An arginine stood midway along a helix of the target, with an aspartate one turn before it, alanines and a methionine beyond it, and loops on either side. The target was a PB1 domain-containing protein from Gongylonema pulchrum, and the binder was a nanobody. The structures were modeled, so every binding effect described here is a prediction drawn from them.

Target sequence: MTMTTDASSSCIGIKWNHFGLFRRFQIPLSDAPERDIYKELLAKISTSVPDFSGRLAWKDEDGDMICFSSADEMRAAIAMCGDRLFRIHTIKGQHYLG

Starting nanobody: QVQLQESGGGLVQAGGSLRLSCAASGNTFDINAVGWYRQAPGKEREFVAAILWSGSTYYADSVKGRFTISRDNAKNTVYLQMNSLKPEDTAVYYCASGIPRYWGQGTQVTVSS

Modelled complex:
Amino acid sequence: MTMTTDASSSCIGIKWNHFGLFRRFQIPLSDAPERDIYKELLAKISTSVPDFSGRLAWKDEDGDMICFSSADEMRAAIAMCGDRLFRIHTIKGQHYLG
Amino acid sequence: QVQLQESGGGLVQAGGSLRLSCAASGNTFDINAVGWYRQAPGKEREFVAAILWSGSTYYADSVKGRFTISRDNAKNTVYLQMNSLKPEDTAVYYCASGIPRYWGQGTQVTVSS
């Protein structure tokens, strides 16, 4: 079966909290193995914040911030939430002490 | 375009075991990520376990060490092996694919003391 751009894929909504500044966008969900949804997320973030260098995290059922940095980790987070809105947060490390 | 059918539920005594199956038909690429969820009467549906296309597995804390998710690619089937069952595991169990987009009809698991 040839992959086509007109597939009936659904989207996942993203609500991104970048240090209290919220943005919403969507990422098409795809079950095709070649599609790296984390790379697509970073592309969307870079469109809004071209110099983005933070870490991304989601909040689990215990209220803990759980970092993710791969398509697998992102898909696991989405599955664990079971929600069509995936809420993520930028977490700043001690990257800059100016 | 994916159809999922759960089976393997039933009545079992506490401490016992069951194996649930989730058979997929249709576009087999849609089984690249499969999750199990459960819903007890009067409660919200909760995550149980997932297996990703990479083979990675994830579990809710309440089932870690007791449940094992696995996949048989030849049969397009995902399994949930449930050991050391407790009355609080009683629920309707659903499999879902597409993180999650497609859902099965559910299979009842009842654990008696």
């Amino acid at each position: 079966m040839t992959m086509t751009t007109d597939a009936s894929s659904s989207c996942i909504g993203i609500k991104w909290n970048h240090f209290g500044l919220f943005r919403r966008f969507q990422i098409p969900l795809s079950d095709a193995p070649e599609r790296d949804i984390y790379k697509e997320l970073l592309a969307k973030i870079s469109t809004s914040v071209p110099d983005f260098s933070g870490r991304l995290a989601w909040k689990d059922e215990d209220g803990d911030m759980i970092c993710f940095s791969s398509a697998d980790e992102m898909r696991a987070a989405i599955a664990m939430c079971g929600d069509r809105l995936f809420r993520i947060h930028t977490i700043k490390g001690q990257h800059y002490l100016g | 375009q994916v159809q999922l059918q759960e089976s393997g539920g039933g009545l079992v005594q506490a401490g016992g075991s069951l194996r649930l199956s989730c058979a997929a038909s249709g576009n087999t690429f849609d089984i690249n990520a499969v999750g199990w969820y459960r819903q007890a009467p009067g409660k919200e549906r909760e995550f149980v376990a997932a297996i990703l296309w990479s083979g990675s597995t994830y579990y809710a804390d309440s089932v870690k060490g007791r449940f094992t998710i696995s996949r048989d690619n030849a049969k397009n089937t995902v399994y949930l092996q449930m050991n050391s069952l407790k009355p609080e595991d009683t629920a309707v169990y659903y499999c879902a694919s597409g993180i999650p987009r497609y859902w099965g009809q559910g299979t009842q698991v009842t654990v008696s003391s």

Both chains were numbered sequentially, without an antibody numbering scheme. At the start, the nanobody's CDR1 lay by target Pro33, CDR2 and part of the framework met the helix between target Asp72 and Met80, and CDR3 reached target Ser9. Each step changed the nanobody and was compared with the reference, the best design up to that point.

Step 1, F29N in CDR1, gave a much poorer predicted binder. Binder Phe29 had rested against target Pro33, and the variant could not be placed reliably on the target. Aromatic rings pair well with proline, and a small polar amide probably could not supply that nonpolar surface.

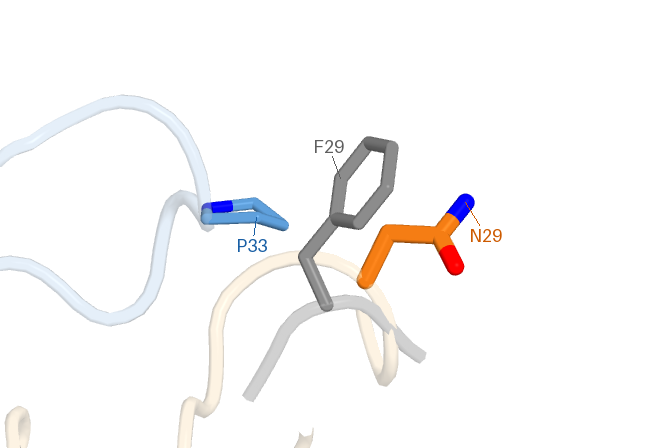
F29N overlaid on the reference pose near target Pro33, with the old side chain gray, the new one orange and target residues blue. These views use one predicted model apiece and draw its polar contacts as dashes; the description keeps to bonds found in a majority of the models.

Step 2 combined I99V and R101K in CDR3, and predicted affinity was essentially unchanged. Binder Ile99 had only grazed target Leu29 and Ile78, whereas valine settled against Ile12 and Leu29. Lysine kept little of the contact between binder Arg101 and target Ser9. The pose shifted, bringing binder Pro100 against target Gly82. These gains and losses may have canceled, and the reference was retained.

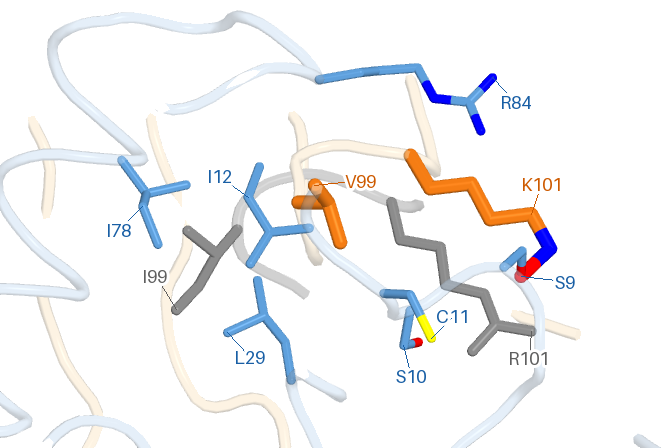
I99V and R101K with target Ser9, Ile12, Leu29 and Ile78.

In step 3, S54R and Y58D in CDR2 brought a large predicted loss. Binder Ser54 had hydrogen-bonded to target Asp72, and binder Tyr58 had covered target Ala76. No dependable pose emerged. Arginine may have been too long for the serine's place, or aspartate unsuited to a nonpolar patch.

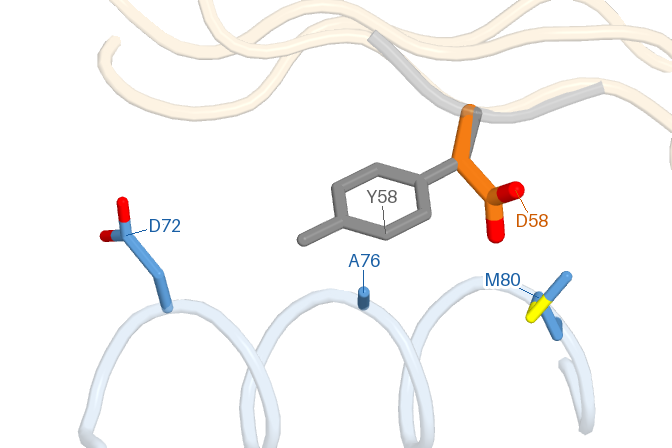
Y58D overlaid on the reference pose near target Asp72, Ala76 and Met80.

Step 4 paired S56F in CDR2 with I99L in CDR3, and predicted affinity was far lower. Binder Ser56 had made no lasting target contact, and Ile99 only faint ones. The variant had no trustworthy pose, and the old contacts did not explain why.

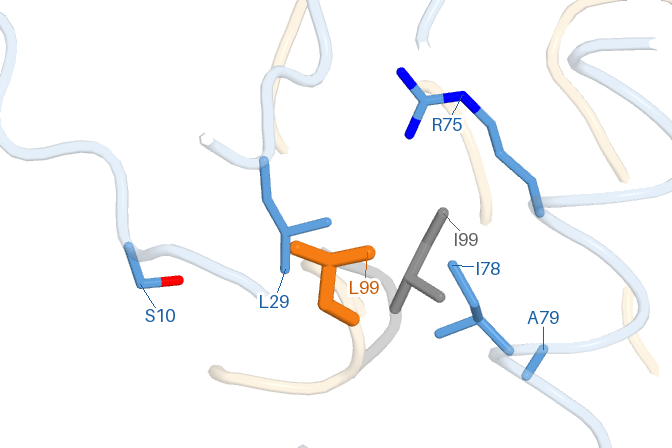
I99L overlaid on the reference pose near target Leu29, Arg75 and Ile78.

Y58N and R101T, in step 5, made a far poorer predicted binder. The original side chains had touched target Ala76 and Ser9, respectively. Both replacements were shorter and might have fallen short of these partners, although the pose was too uncertain to tell.

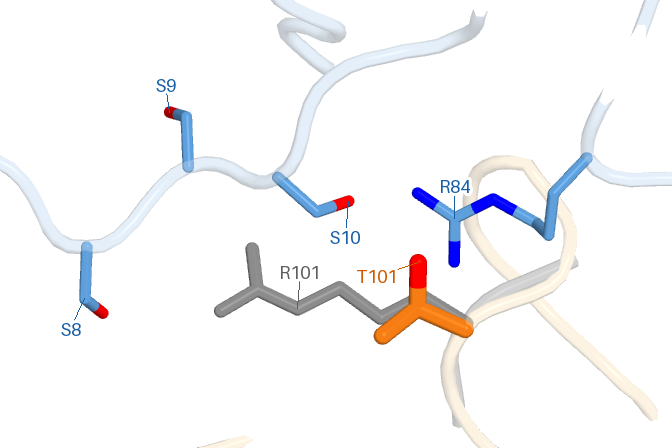
R101T overlaid on the reference pose near target Ser9 and Arg84.

Step 6 introduced S54D and S56D, at a large predicted loss, and the model found no settled arrangement. Unlike binder Ser54, an ionized aspartate could not donate a side-chain hydrogen bond to target Asp72. Added negative charge near that carboxylate was also likely to be repelled.

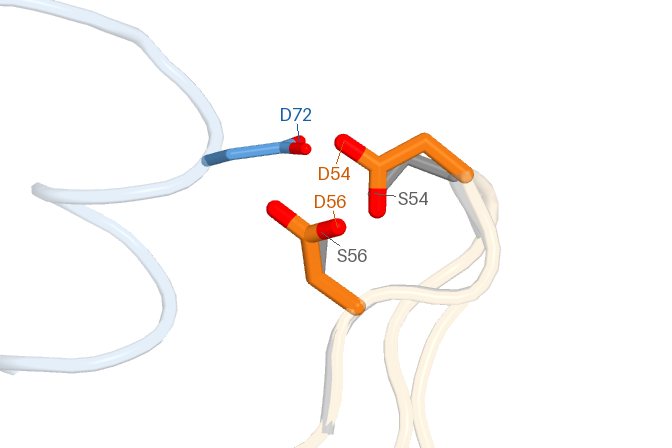
S54D and S56D overlaid on the reference pose near target Asp72.

With L52G in step 7, predicted affinity was much lower. Binder Leu52, in CDR2, had lain against target Asp72 and Ala76, and the variant lacked a reliable pose. Glycine removed the side chain and allowed more backbone freedom, so lost packing and a looser loop were both plausible causes.

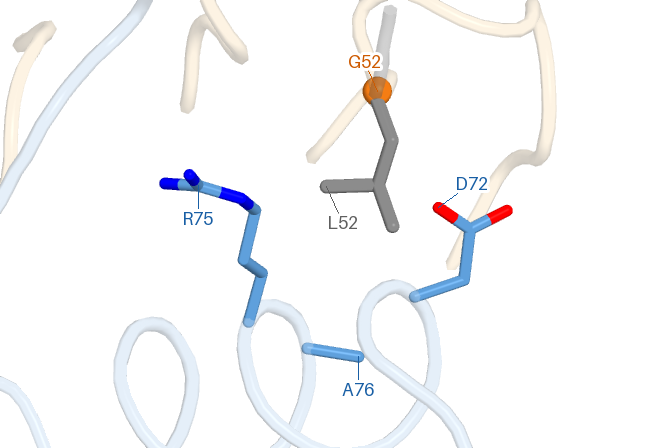
L52G overlaid on the reference pose near target Asp72, Arg75 and Ala76.

Step 8, F29L with Y58N, produced a large predicted loss. It removed the aromatic rings that had met target Pro33 and Ala76, and the complex could not be modeled with confidence. Leucine kept binder position 29 nonpolar, but with Y58N also present, its own effect remained unknown.

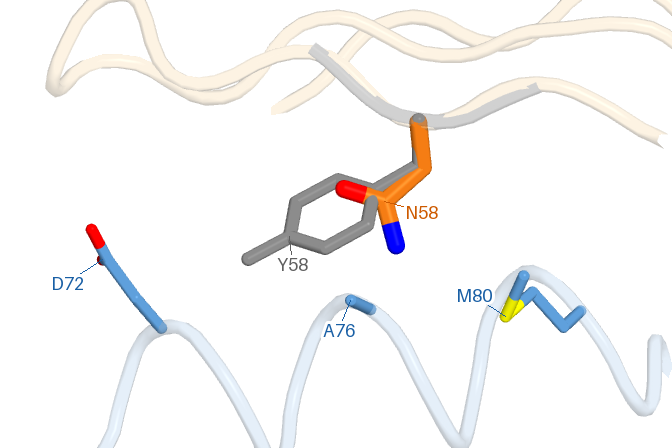
Y58N overlaid on the reference pose near target Asp72, Ala76 and Met80.

Step 9 made I99L alone and gave a better predicted binder, which became the reference. Where isoleucine had merely brushed target Leu29 and Ile78, leucine pressed against Leu29 and Arg75. Leucine branches one carbon farther from the backbone, a shape that apparently fitted better here. The result also implicated S56F in the loss at step 4.

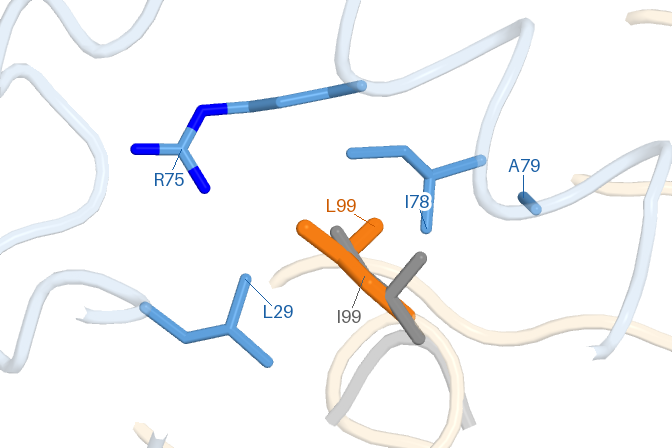
I99L with target Leu29, Arg75, Ile78 and Ala79.

Step 10, F29S with P100G, lowered predicted affinity sharply and left the pose unresolved. In the new reference, binder Phe29 lay against target Asp31, while binder Pro100 touched target Gly82 and made a backbone hydrogen bond to Arg84. Both substitutions removed contact surface, and glycine may also have loosened CDR3.

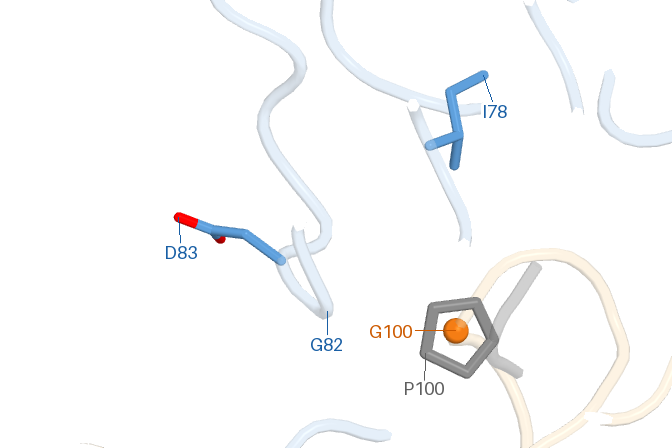
P100G with target Ile78, Gly82 and Asp83.

L52Y and L99H followed in step 11, with a large predicted loss and no credible pose. Binder Leu52 had met target Asp72 and Ala76, and binder Leu99 had met target Leu29 and Arg75. Rigid rings bearing polar groups may have fitted poorly in one or both places.

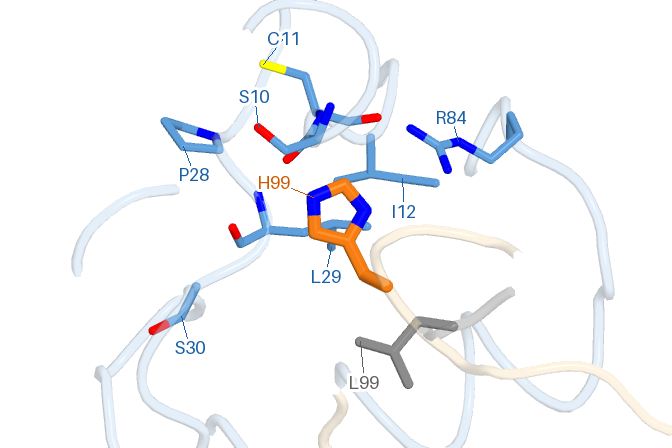
L99H overlaid on the reference pose near target Ile12, Leu29 and Arg84.

Step 12 combined F29W and Y58W, yielding a poorer predicted binder. Binder Phe29 had touched target Asp31, and binder Tyr58 had covered target Ala76 and Met80. The variant's placement was uncertain. Aromatic character alone was evidently not enough, perhaps because tryptophan was too bulky at one of these positions.

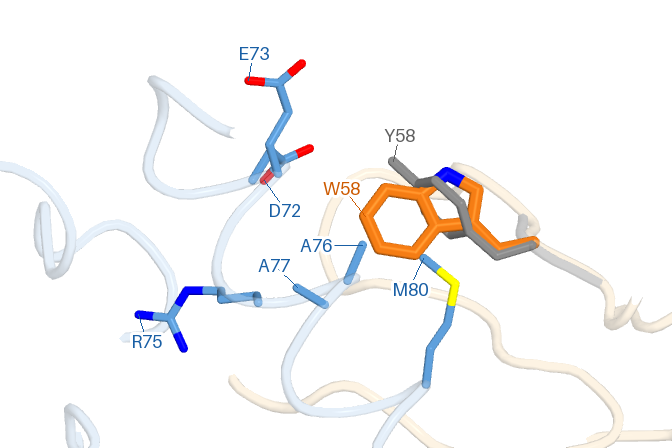
F29W's partner substitution, Y58W, overlaid on the reference pose near target Ala76 and Met80.

In step 13, L52F and W53R lowered predicted affinity. Phenylalanine kept the contact with target Ala76 but exchanged Asp72 for Arg75, while arginine touched target Pro33 just as binder Trp53 had. The contacts gave no clear explanation, though arginine may have covered the proline less well than a broad ring.

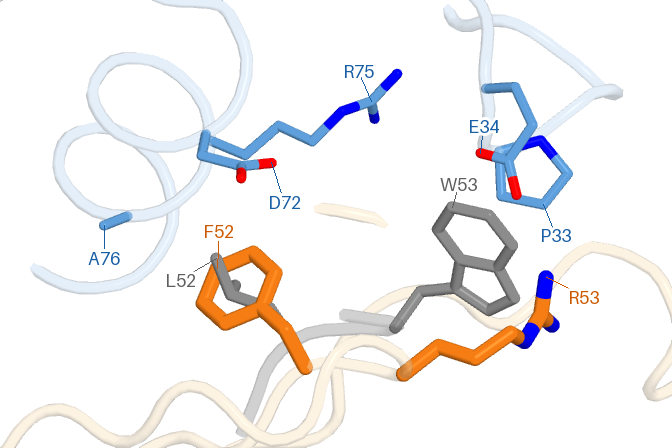
L52F and W53R with target Pro33, Asp72, Arg75 and Ala76.

Step 14, G98D with P100L in CDR3, brought a large predicted gain. Binder Gly98 had scarcely reached target Leu29, but aspartate formed a salt bridge with target Arg75. Binder Pro100 had offered contact with target Gly82 and a backbone hydrogen bond to Arg84; leucine lost that bond but spread across Ile78, Gly82, Asp83 and Arg84. Binder Leu99 also gained target Ile37 and binder Arg101 gained target Leu29, while binder Leu52 left target Ala76. Charge pairing and wider packing could each have helped, and both substitutions entered the reference.

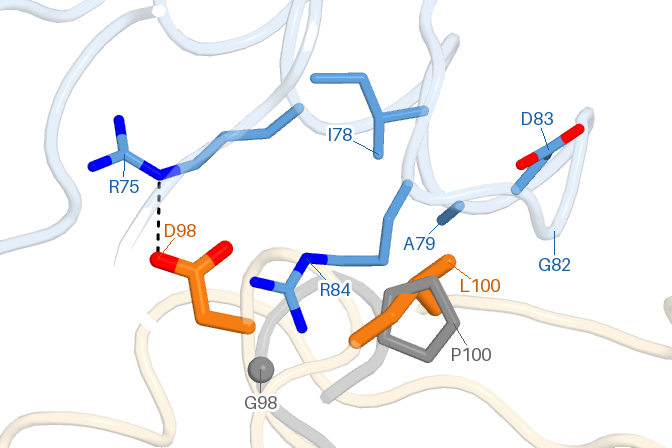
G98D and P100L with target Arg75, Ile78, Gly82, Asp83 and Arg84.

Step 15 made N32Y and A33L in CDR1, and predicted affinity was higher. Binder Asn32 had only skimmed target Pro33 and Arg75, whereas tyrosine lay against Asp72 and Arg75 and hydrogen-bonded to Asp72. Binder Ala33 had lacked a steady partner, but leucine reached target Arg75 and Ala79. Binder Asp98 also nestled against Arg75. Together the larger side chains seemed to fill space along the helix, and both were carried forward.

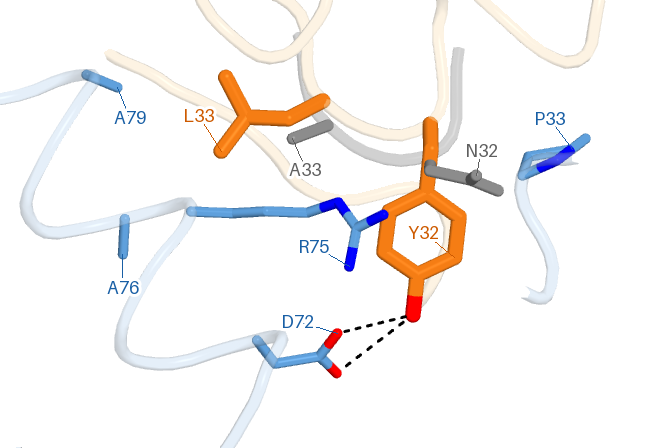
N32Y and A33L with target Asp72, Arg75 and Ala79.

Step 16, L99D, gave a much poorer predicted binder. Aspartate formed a salt bridge with target Arg75 and kept both the Leu29 contact and the backbone hydrogen bond to Arg84, but lost leucine's packing with Ile37 and Arg75. Binder Tyr32 lost its hydrogen bond and packing with target Asp72, and binder Asp98 no longer lay snugly against Arg75. A second carboxylate beside Asp98, in partly nonpolar surroundings, probably cost more than its salt bridge returned.

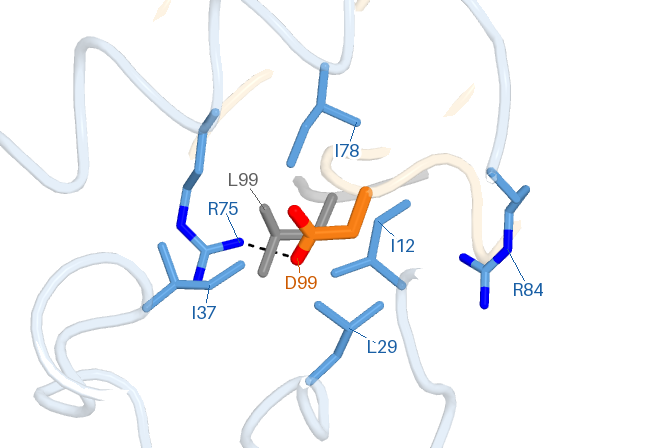
L99D with target Leu29, Ile37, Arg75 and Arg84.

The best design overall came from step 15 and carried N32Y, A33L, G98D, I99L and P100L. It was a far better predicted binder than the start, with a confidently modeled interface.

Final nanobody: QVQLQESGGGLVQAGGSLRLSCAASGNTFDIYLVGWYRQAPGKEREFVAAILWSGSTYYADSVKGRFTISRDNAKNTVYLQMNSLKPEDTAVYYCASDLLRYWGQGTQVTVSS

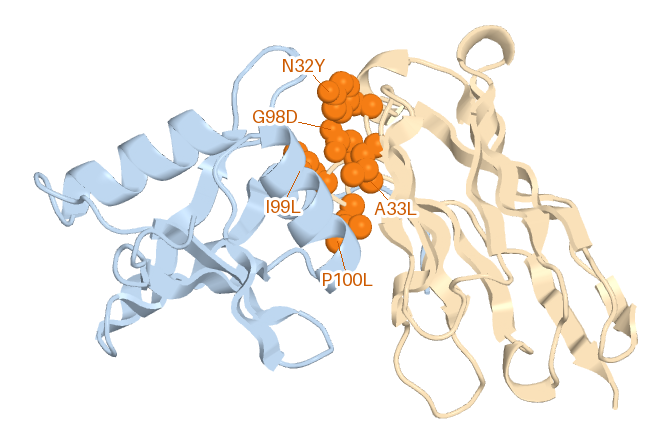
The final complex, with the target pale blue, the nanobody pale orange and side chains that differ from the start as orange spheres.

Overall, the predictions favored surrounding target Arg75 with an acidic partner at binder position 98 and with packing from Tyr32, Leu33 and Leu99. Position 99, facing target Leu29 and Ile37, did best with leucine. The favored design also had leucine at 100 against target Ile78 and the loop from Gly82 to Arg84, and a hydrogen-bonding aromatic at 32 for target Asp72. The substitutions at 98 and 100, like those at 32 and 33, were supported only as pairs.

The predictions also favored keeping binder Phe29 by target Pro33, Leu52 by Asp72, and Tyr58 over Ala76 and Met80. The framework contributed without being varied: binder Phe47 covered target Ala79 and Met80, while Tyr37 and Arg45 hydrogen-bonded to the backbone of target Ala79 and Gly82, respectively. The clearest things to avoid were asparagine at binder position 29, glycine at 52, phenylalanine at 56, aspartates at 54 and 56 together, and an acid at 99, even one able to pair with target Arg75.